Scientist: The surface this nanobody covers is a largely hydrophobic patch of strand leucines and loop methionines, with a tryptophan and a few charged residues. It belongs to an ATPase F1/V1/A1 complex alpha/beta subunit N-terminal domain-containing protein from Candidatus Collierbacteria.

The target is: MKITGKIIGVVGGVARVKFGQAMPKIYELCEGPNRSLIMVYASHGTSVVDCLILRGRGGLGADEEITATGEIMQVPAGMQLWGE

The starting nanobody is: EVQLVESGGGLVQAGGSLRLSCAASGRGFETLLAGWFRQAPGKERTFVARIIWDNGITYYADSVKGRFTISRDNAKNTVYLQMNSLKPEDTAIYYCAALIMGPSGRPGYYWGQGTQVTVSS

Predicted starting complex, target first:
């Protein structure tokens, strides 16, 4: 089953994304339009995540569809690798 | 295969400066995210700074904010850490790390071998 969400806001290189059914995992890579790439780094409740925009040609905006890729970046236990 | 190699570490007096470099080598890769971490003797490795390659947006640990600057040179596939106003507490092995998209389209997470920074009082 495809895990999809929609961007609800973009501030300072961070995209806030609302997912309807299943949620992506922390550090999972997600794809958007034009080969854009974002990585989940925080969740807010049961349906919203914040993502770092890693590749975003021409910018990302509200209502754009984001699809989780299933690629989760390994993080050593007990270590916060990329800040808050 | 992508390899990360740090350089620029050394011994410096408190109040001094050092610039670390981390060069990525290989073919057909795209750097997505790069950063610096450090490990003091007897301590766990901790975050220092990171930069998002595409847009240049940076983030710093509170302990180094205002003193350290992360930057990158896209042409050289190199990330830098300018360390100013160094303190004995900054003594550590400094590691670069990067999230890199390889030529097959598979992302990978890479670490360098580390470079020693020693700040004498």
């Amino acid at each position: 089953m495809k895990i999809t969400g929609k961007i609800i806001g973009v501030v300072g290189g961070v995209a806030r994304v609302k997912f309807g059914q299943a949620m992506p995992k922390i550090y999972e890579l997600c794809e958007g339009p034009n080969r854009s790439l974002i990585m989940v780094y925080a969740s807010h409740g049961t349906s919203v995540v914040d993502c770092l925009i890693l590749r975003g040609r021409g910018g990302l905006g509200a209502d754009e569809e984001i699809t989780a890729t299933g690629e989760i970046m390994q993080v050593p236990a007990g270590m916060q690798l990329w800040g808050e | 295969e992508v390899q990360l190699v740090e350089s620029g570490g050394g011994l410096v007096q408190a109040g001094g400066s050092l610039r670390l470099s981390c060069a990525a080598s290989g073919r057909g890769f795209e750097t997505l995210l790069a950063g610096w971490f450090r490990q003091a003797p007897g301590k766990e490795r901790t975050f220092v700074a990171r930069i998002i390659w595409d847009n240049g947006i940076t983030y710093y640990a509170d302990s180094v904010k205002g003193r350290f600057t992360i930057s990158r040179d896209n042409a050289k596939n190199t990330v830098y850490l300018q360390m100013n106003s160094l303190k004995p507490e900054d003594t550590a092995i400094y590691y670069c790390a990067a999230l890199i998209m390889g030529p097959s389209g598979r992302p990978g997470y890479y670490w360098g071998q580390g470079t020693q920074v020693t700040v004498s009082s």

Colleague: Every structure and binding effect here is computed rather than measured. Numbering runs sequentially along each chain, with no antibody scheme, and each step mutates the best design so far.

Scientist: The binder's D54, in CDR2, rests against target R55 and hydrogen-bonds to the G56 backbone. Can D54Y out-bind the starting design?

Colleague: No, it is predicted to fall short. The pose shifts, with the tyrosine against target G12, G13 and R57, and binder E30 trades its salt bridge from target R55 to R57. The ring probably cannot reproduce aspartate's compact polar fit.

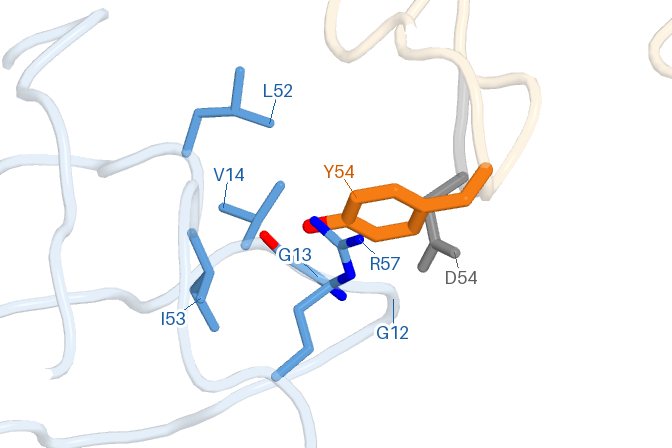
D54Y is shown with the old binder laid onto the new pose, the old side chain gray, the new one orange, and target residues including G12, G13 and R57 blue. Here and below, any dashes link polar atoms that lie close in one sampled model; the description keeps to bonds found in a majority of the models.

Scientist: In CDR1, L32 contacts target L37 and L54, while N55 in CDR2 only grazes target I53. Is L32R+N55D tighter, looser or the same?

Colleague: Looser, by prediction. The arginine hydrogen-bonds to the backbone of target L54 and the aspartate to that of G13, but the pose moves and binder E30 loses its salt bridge. The new bonds apparently do not repay the disruption.

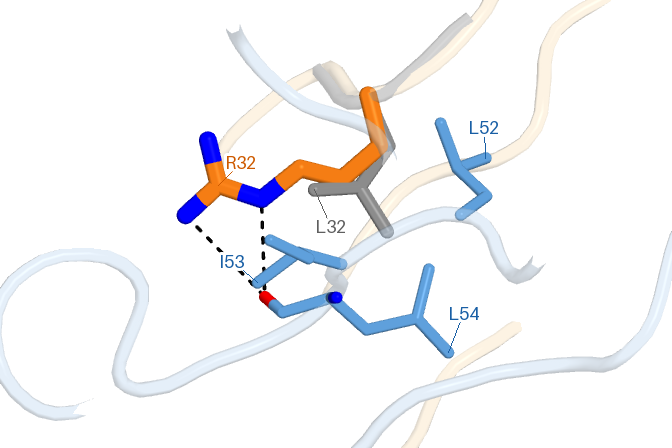
L32R appears beside target L52, I53 and L54, with the old binder laid onto the new pose.

Scientist: A98 in CDR3 has no steady contact. If I change it along with the leucine-facing L32, as L32I+A98R, does binding go down?

Colleague: Yes, predicted binding drops. Isoleucine keeps target L37 and L54, and arginine just brushes target W82. These contacts do not explain the loss.

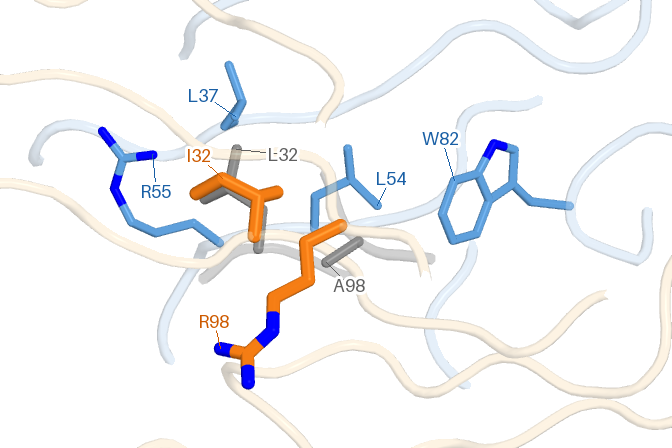
L32I+A98R is shown with target L37, L54, R55 and W82.

Scientist: L33 in CDR1 lies against target L54 and W82, and P107 in CDR3 against target L29, E71 and M73. Does L33Y+P107D give the target a stronger partner?

Colleague: No, a weaker one is predicted. The tyrosine adds target M39 and L52, but the aspartate gives up proline's packing and sits near target E71. Repulsion between the two acids may outweigh any gain.

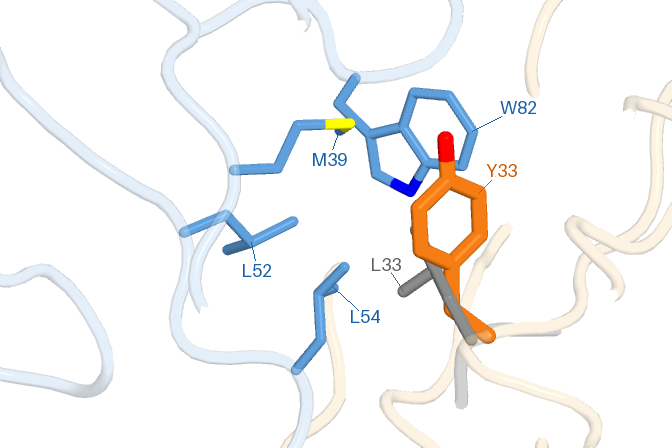
L33Y is shown among target M39, L52, L54 and W82.

Scientist: E30 in CDR1 forms the salt bridge with target R55. Can E30Y+L33Q, which also replaces the leucine on target L54 and W82, out-bind the best design so far?

Colleague: No, it falls far short in the prediction. No reliable pose emerges, so the new contacts are unknown. Removing a charge pair while making a hydrophobic contact polar is a plausible cause.

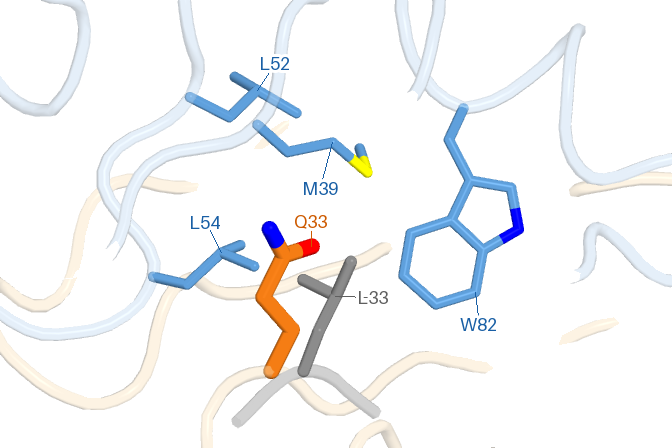
L33Q is drawn with target M39, L52, L54 and W82.

Scientist: E30P+P107L replaces that salt-bridging glutamate and the proline beside target L29, E71 and M73. What is the verdict?

Colleague: Much looser, as modelled, and the binder cannot be placed with confidence. Moving proline into one loop and out of another might reshape both, besides costing the salt bridge.

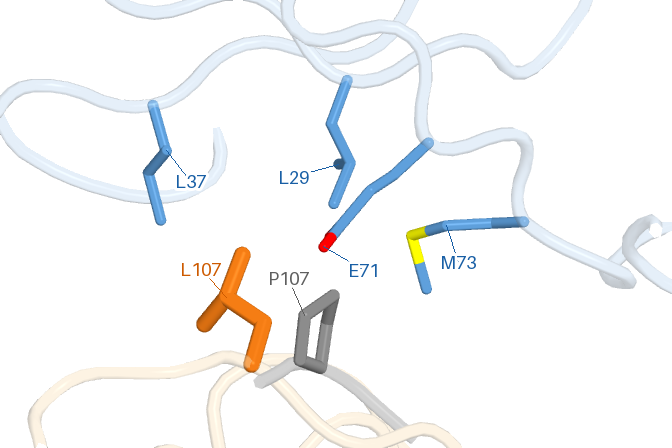
P107L is drawn with target L29, L37, E71 and M73.

Scientist: R50 in CDR2 leans on target W82. If I introduce E30Y+R50Q, again changing the partner of target R55, does binding go down?

Colleague: Yes, computed binding drops steeply. Tyrosine hydrogen-bonds to target R55 and glutamine keeps W82, while binder F37 loses target L81. A neutral hydrogen bond may be a poor substitute for the salt bridge, though neither mutation is isolated.

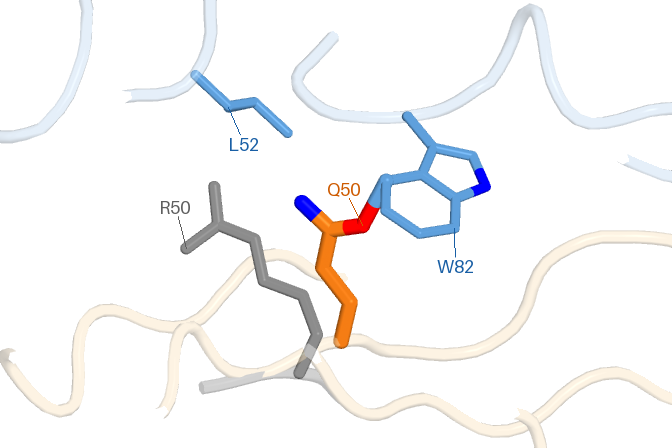
R50Q appears next to target L52 and W82.

Scientist: Could you check whether R50T alone, at that same contact with target W82, makes a stronger partner?

Colleague: No, an equivalent one is expected, so it is not kept. Threonine still meets W82, while binder Y59 moves from target G83 to L52, and binder F37 and Y109 lose target L81. Arginine's charge seems dispensable here.

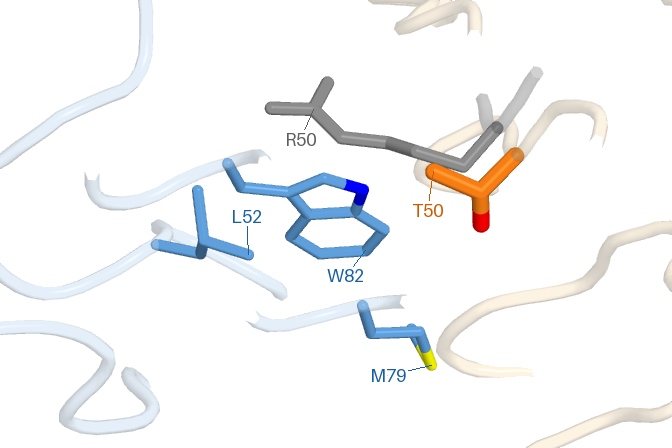
R50T is shown with target L52, M79 and W82.

Scientist: G35 in CDR1 hardly reaches target W82, and I52 in CDR2 sits on target L52 and L54. Can G35L+I52Y out-bind the best design so far?

Colleague: No, it is predicted to fall far short. The leucine only skims target L81 and W82, the tyrosine adds target I53, and binder Y59 loses target G83. Crowding is possible, but the contacts hardly explain so large a loss.

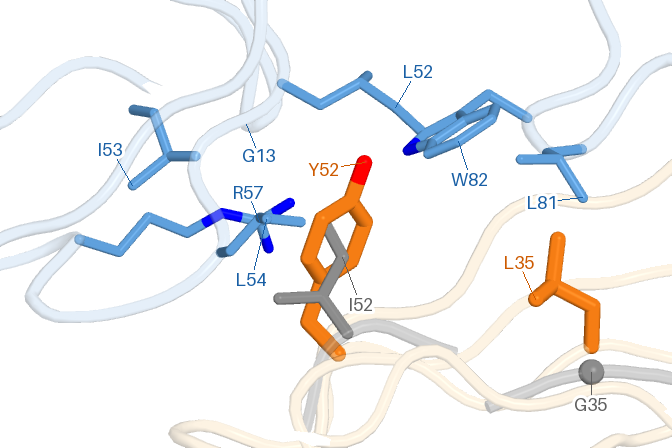
G35L+I52Y is shown with target L52, I53, L54, L81 and W82.

Scientist: L33P+G35R changes the leucine on target L54 and W82, and the glycine near that tryptophan. Tighter, looser or the same?

Colleague: Far looser in the prediction, with no trustworthy pose. Proline may distort the backbone, and arginine may not fit where glycine sits.

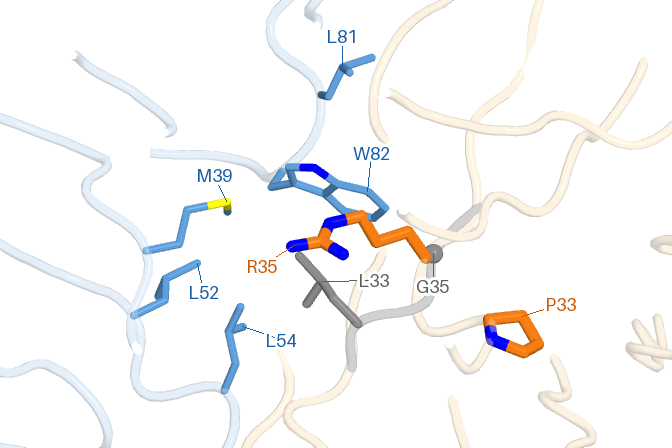
L33P+G35R is laid onto the earlier design's pose, near target L54, L81 and W82.

Scientist: I57 in CDR2 makes only glancing contact with target G12 and G13. If I introduce I57L, does binding go down?

Colleague: No, predicted binding holds steady, and the starting design stays. Leucine grazes the same glycines, so the swap probably changes little at this edge.

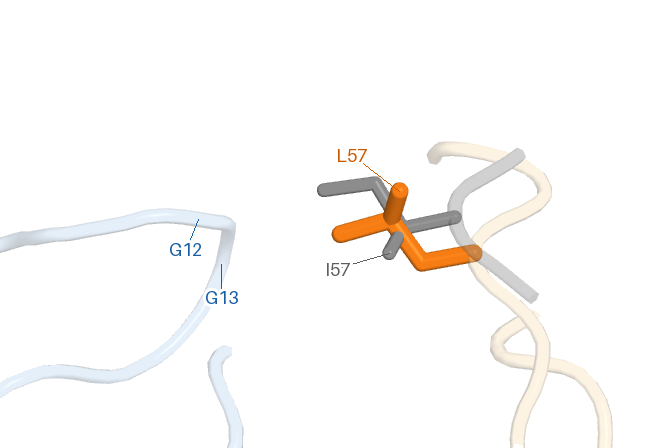
I57L appears beside target G12 and G13.

Scientist: L33I+D54V alters the contact with target L54 and W82, and the one with R55 and G56. Does the target get a stronger partner?

Colleague: No, a weaker one, as computed. The pose shifts, isoleucine keeps only target W82, and valine scarcely reaches target V14 and L52. Binder E30 again switches to target R57. Both replacements of D54 come with a shift, suggesting that it helps locate the binder.

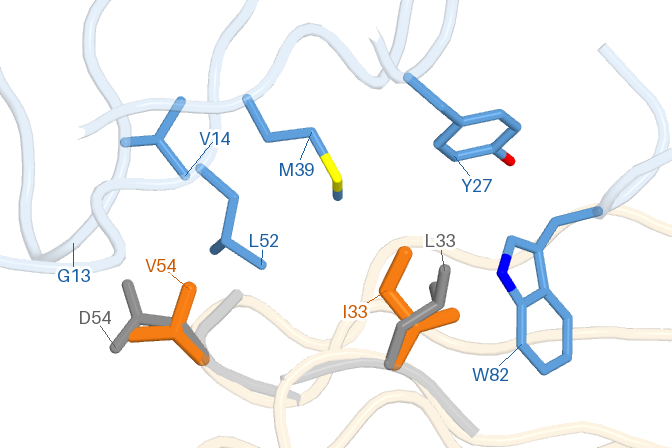
L33I+D54V is shown near target V14, L52 and W82, with the old binder laid onto the new pose.

Scientist: Y109 in CDR3 touches target L81 and W82, and binder L33 touches target L54 and W82. Can L33M+Y109H out-bind the best design so far?

Colleague: No, it ties in the prediction and is set aside. Histidine keeps both contacts and hydrogen-bonds to the target's Q74 backbone, while methionine loses target L54. Gains and losses may cancel.

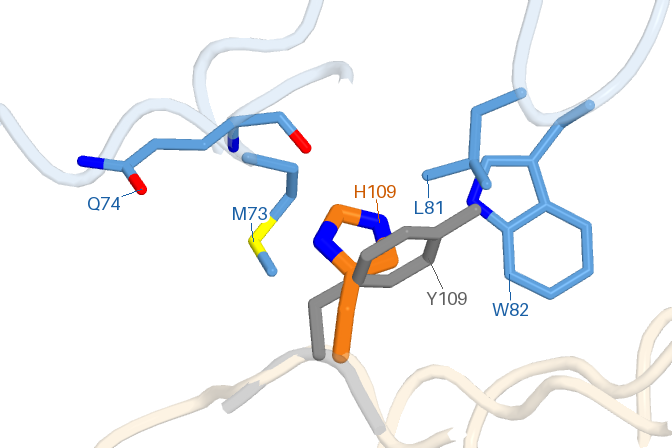
Y109H is shown with target M73, Q74, L81 and W82.

Scientist: L99 in CDR3 rests on target M73. What is the verdict on L99G?

Colleague: Tighter, by prediction, and it becomes the best design so far. Glycine nearly loses M73, while binder N55 gains a hydrogen bond to the target's I53 backbone. Extra room or flexibility may let the loops settle differently, but the local contacts do not explain the gain.

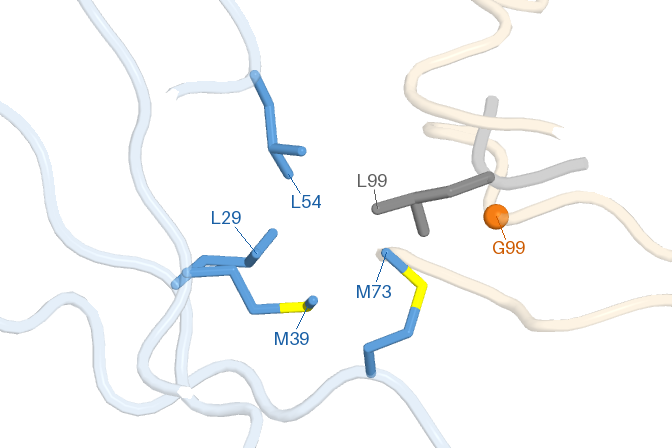
L99G is shown with target L29, M39, L54 and M73.

Scientist: In that design, Y59 in CDR2 contacts target G83 and E84, hydrogen-bonding to the latter's backbone, and binder Y109 lies against target M73, V75, P76 and L81. If I add Y59L+Y109F, does binding go down?

Colleague: No, predicted binding goes up, and both mutations carry forward. The leucine meets target W82, and phenylalanine keeps the same partners as the tyrosine it replaces. These nonpolar surfaces plausibly prefer side chains without a hydroxyl, though the credit cannot be divided.

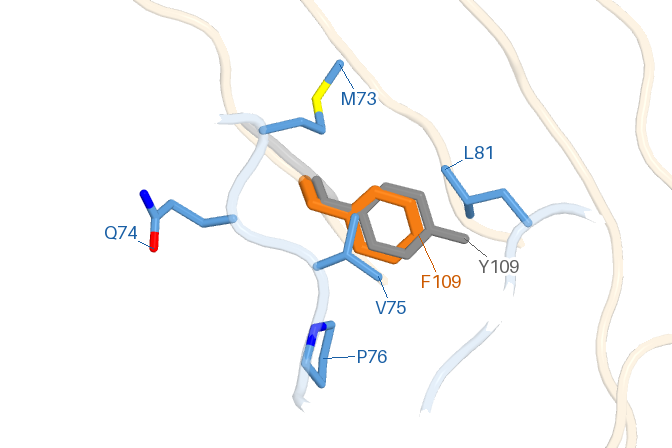
Y109F is shown with target M73, V75, P76 and L81.

Scientist: R106 in CDR3 forms a salt bridge with target E71, and its neighbour P107 touches target L29, E71 and M73. Could you check whether R106K+P107S makes a stronger partner?

Colleague: No, an equivalent one is predicted, so neither is kept. Lysine hardly reaches E71, but serine hydrogen-bonds to it through both backbone and side chain, and still touches M73. Those bonds may offset the lost salt bridge.

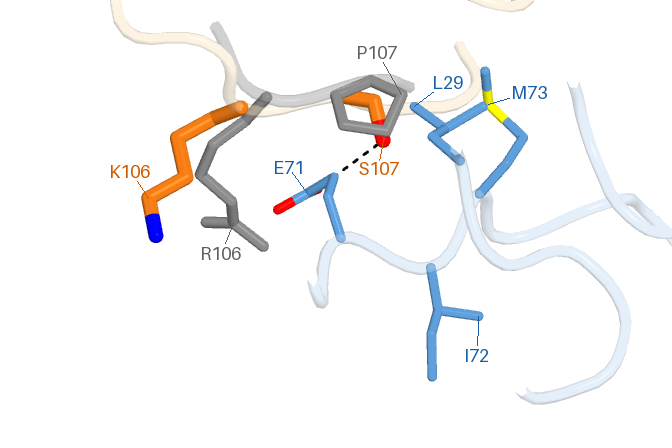
R106K+P107S appears beside target L29, E71 and M73.

Scientist: Binder G99 just brushes target M73, and P107 still sits on target L29, E71 and M73. Can G99L+P107A out-bind the best design so far?

Colleague: Yes, it is predicted to, and both are kept. The restored leucine presses on M73, and alanine touches M73 while its backbone hydrogen-bonds to E71. Binder F109 loses M73. Unlike proline, alanine has a backbone NH to donate, which may help. Since removing this leucine helps in an earlier step, its value may depend on its neighbours.

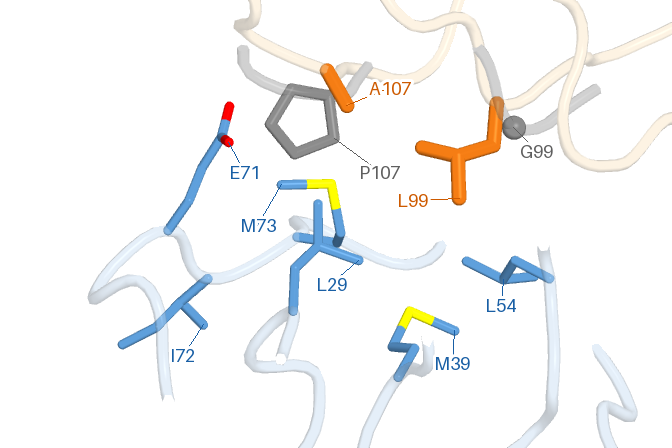
G99L+P107A is shown with target L29, L54, E71 and M73.

Scientist: Which design is best overall?

Colleague: The one carrying Y59L+P107A+Y109F, with position 99 back to leucine. It is predicted to bind far better than the start, with a confidently modelled interface.

Its sequence is: EVQLVESGGGLVQAGGSLRLSCAASGRGFETLLAGWFRQAPGKERTFVARIIWDNGITLYADSVKGRFTISRDNAKNTVYLQMNSLKPEDTAIYYCAALIMGPSGRAGFYWGQGTQVTVSS

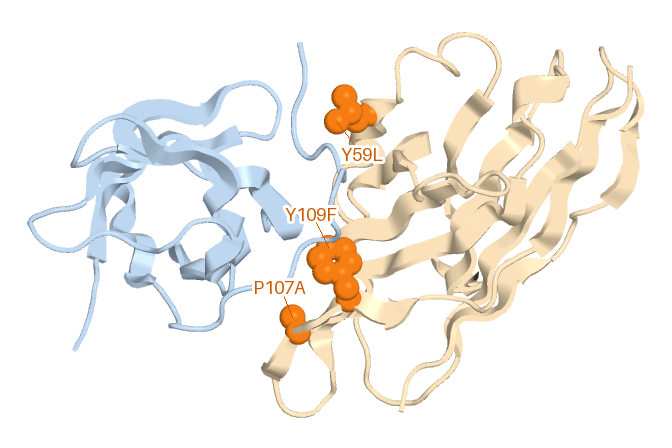
The whole final complex is shown with the target pale blue, the binder pale orange, and the side chains that differ from the start as orange spheres.

Scientist: What does this target want from a binder?

Colleague: The predictions favor broad hydrophobic cover with a few polar anchors. In the final model, the binder's aliphatic L32 and I52 cover target L37, L52 and L54, and binder L99 meets target M73. The target loop from Q74 to W82 is held differently than at the start, by binder L33, L59 and F109 and the framework aromatics F37, F47 and W111. Leucine at 59 and phenylalanine at 109 are favored as a pair.

For anchors, they favor an acidic E30 facing target R55, a compact D54 bonding to the target's G56 backbone, and a small residue at 107 whose backbone can reach target E71. Binder positions 50 and 57 tolerate threonine and leucine respectively.

They disfavor an acid beside target E71, removing the binder's acids at 30 or 54, bulk at 35, and glutamine or proline at 33, although most of that evidence comes from paired mutations. Added contacts alone do not ensure better predicted binding, especially when the pose shifts to make them.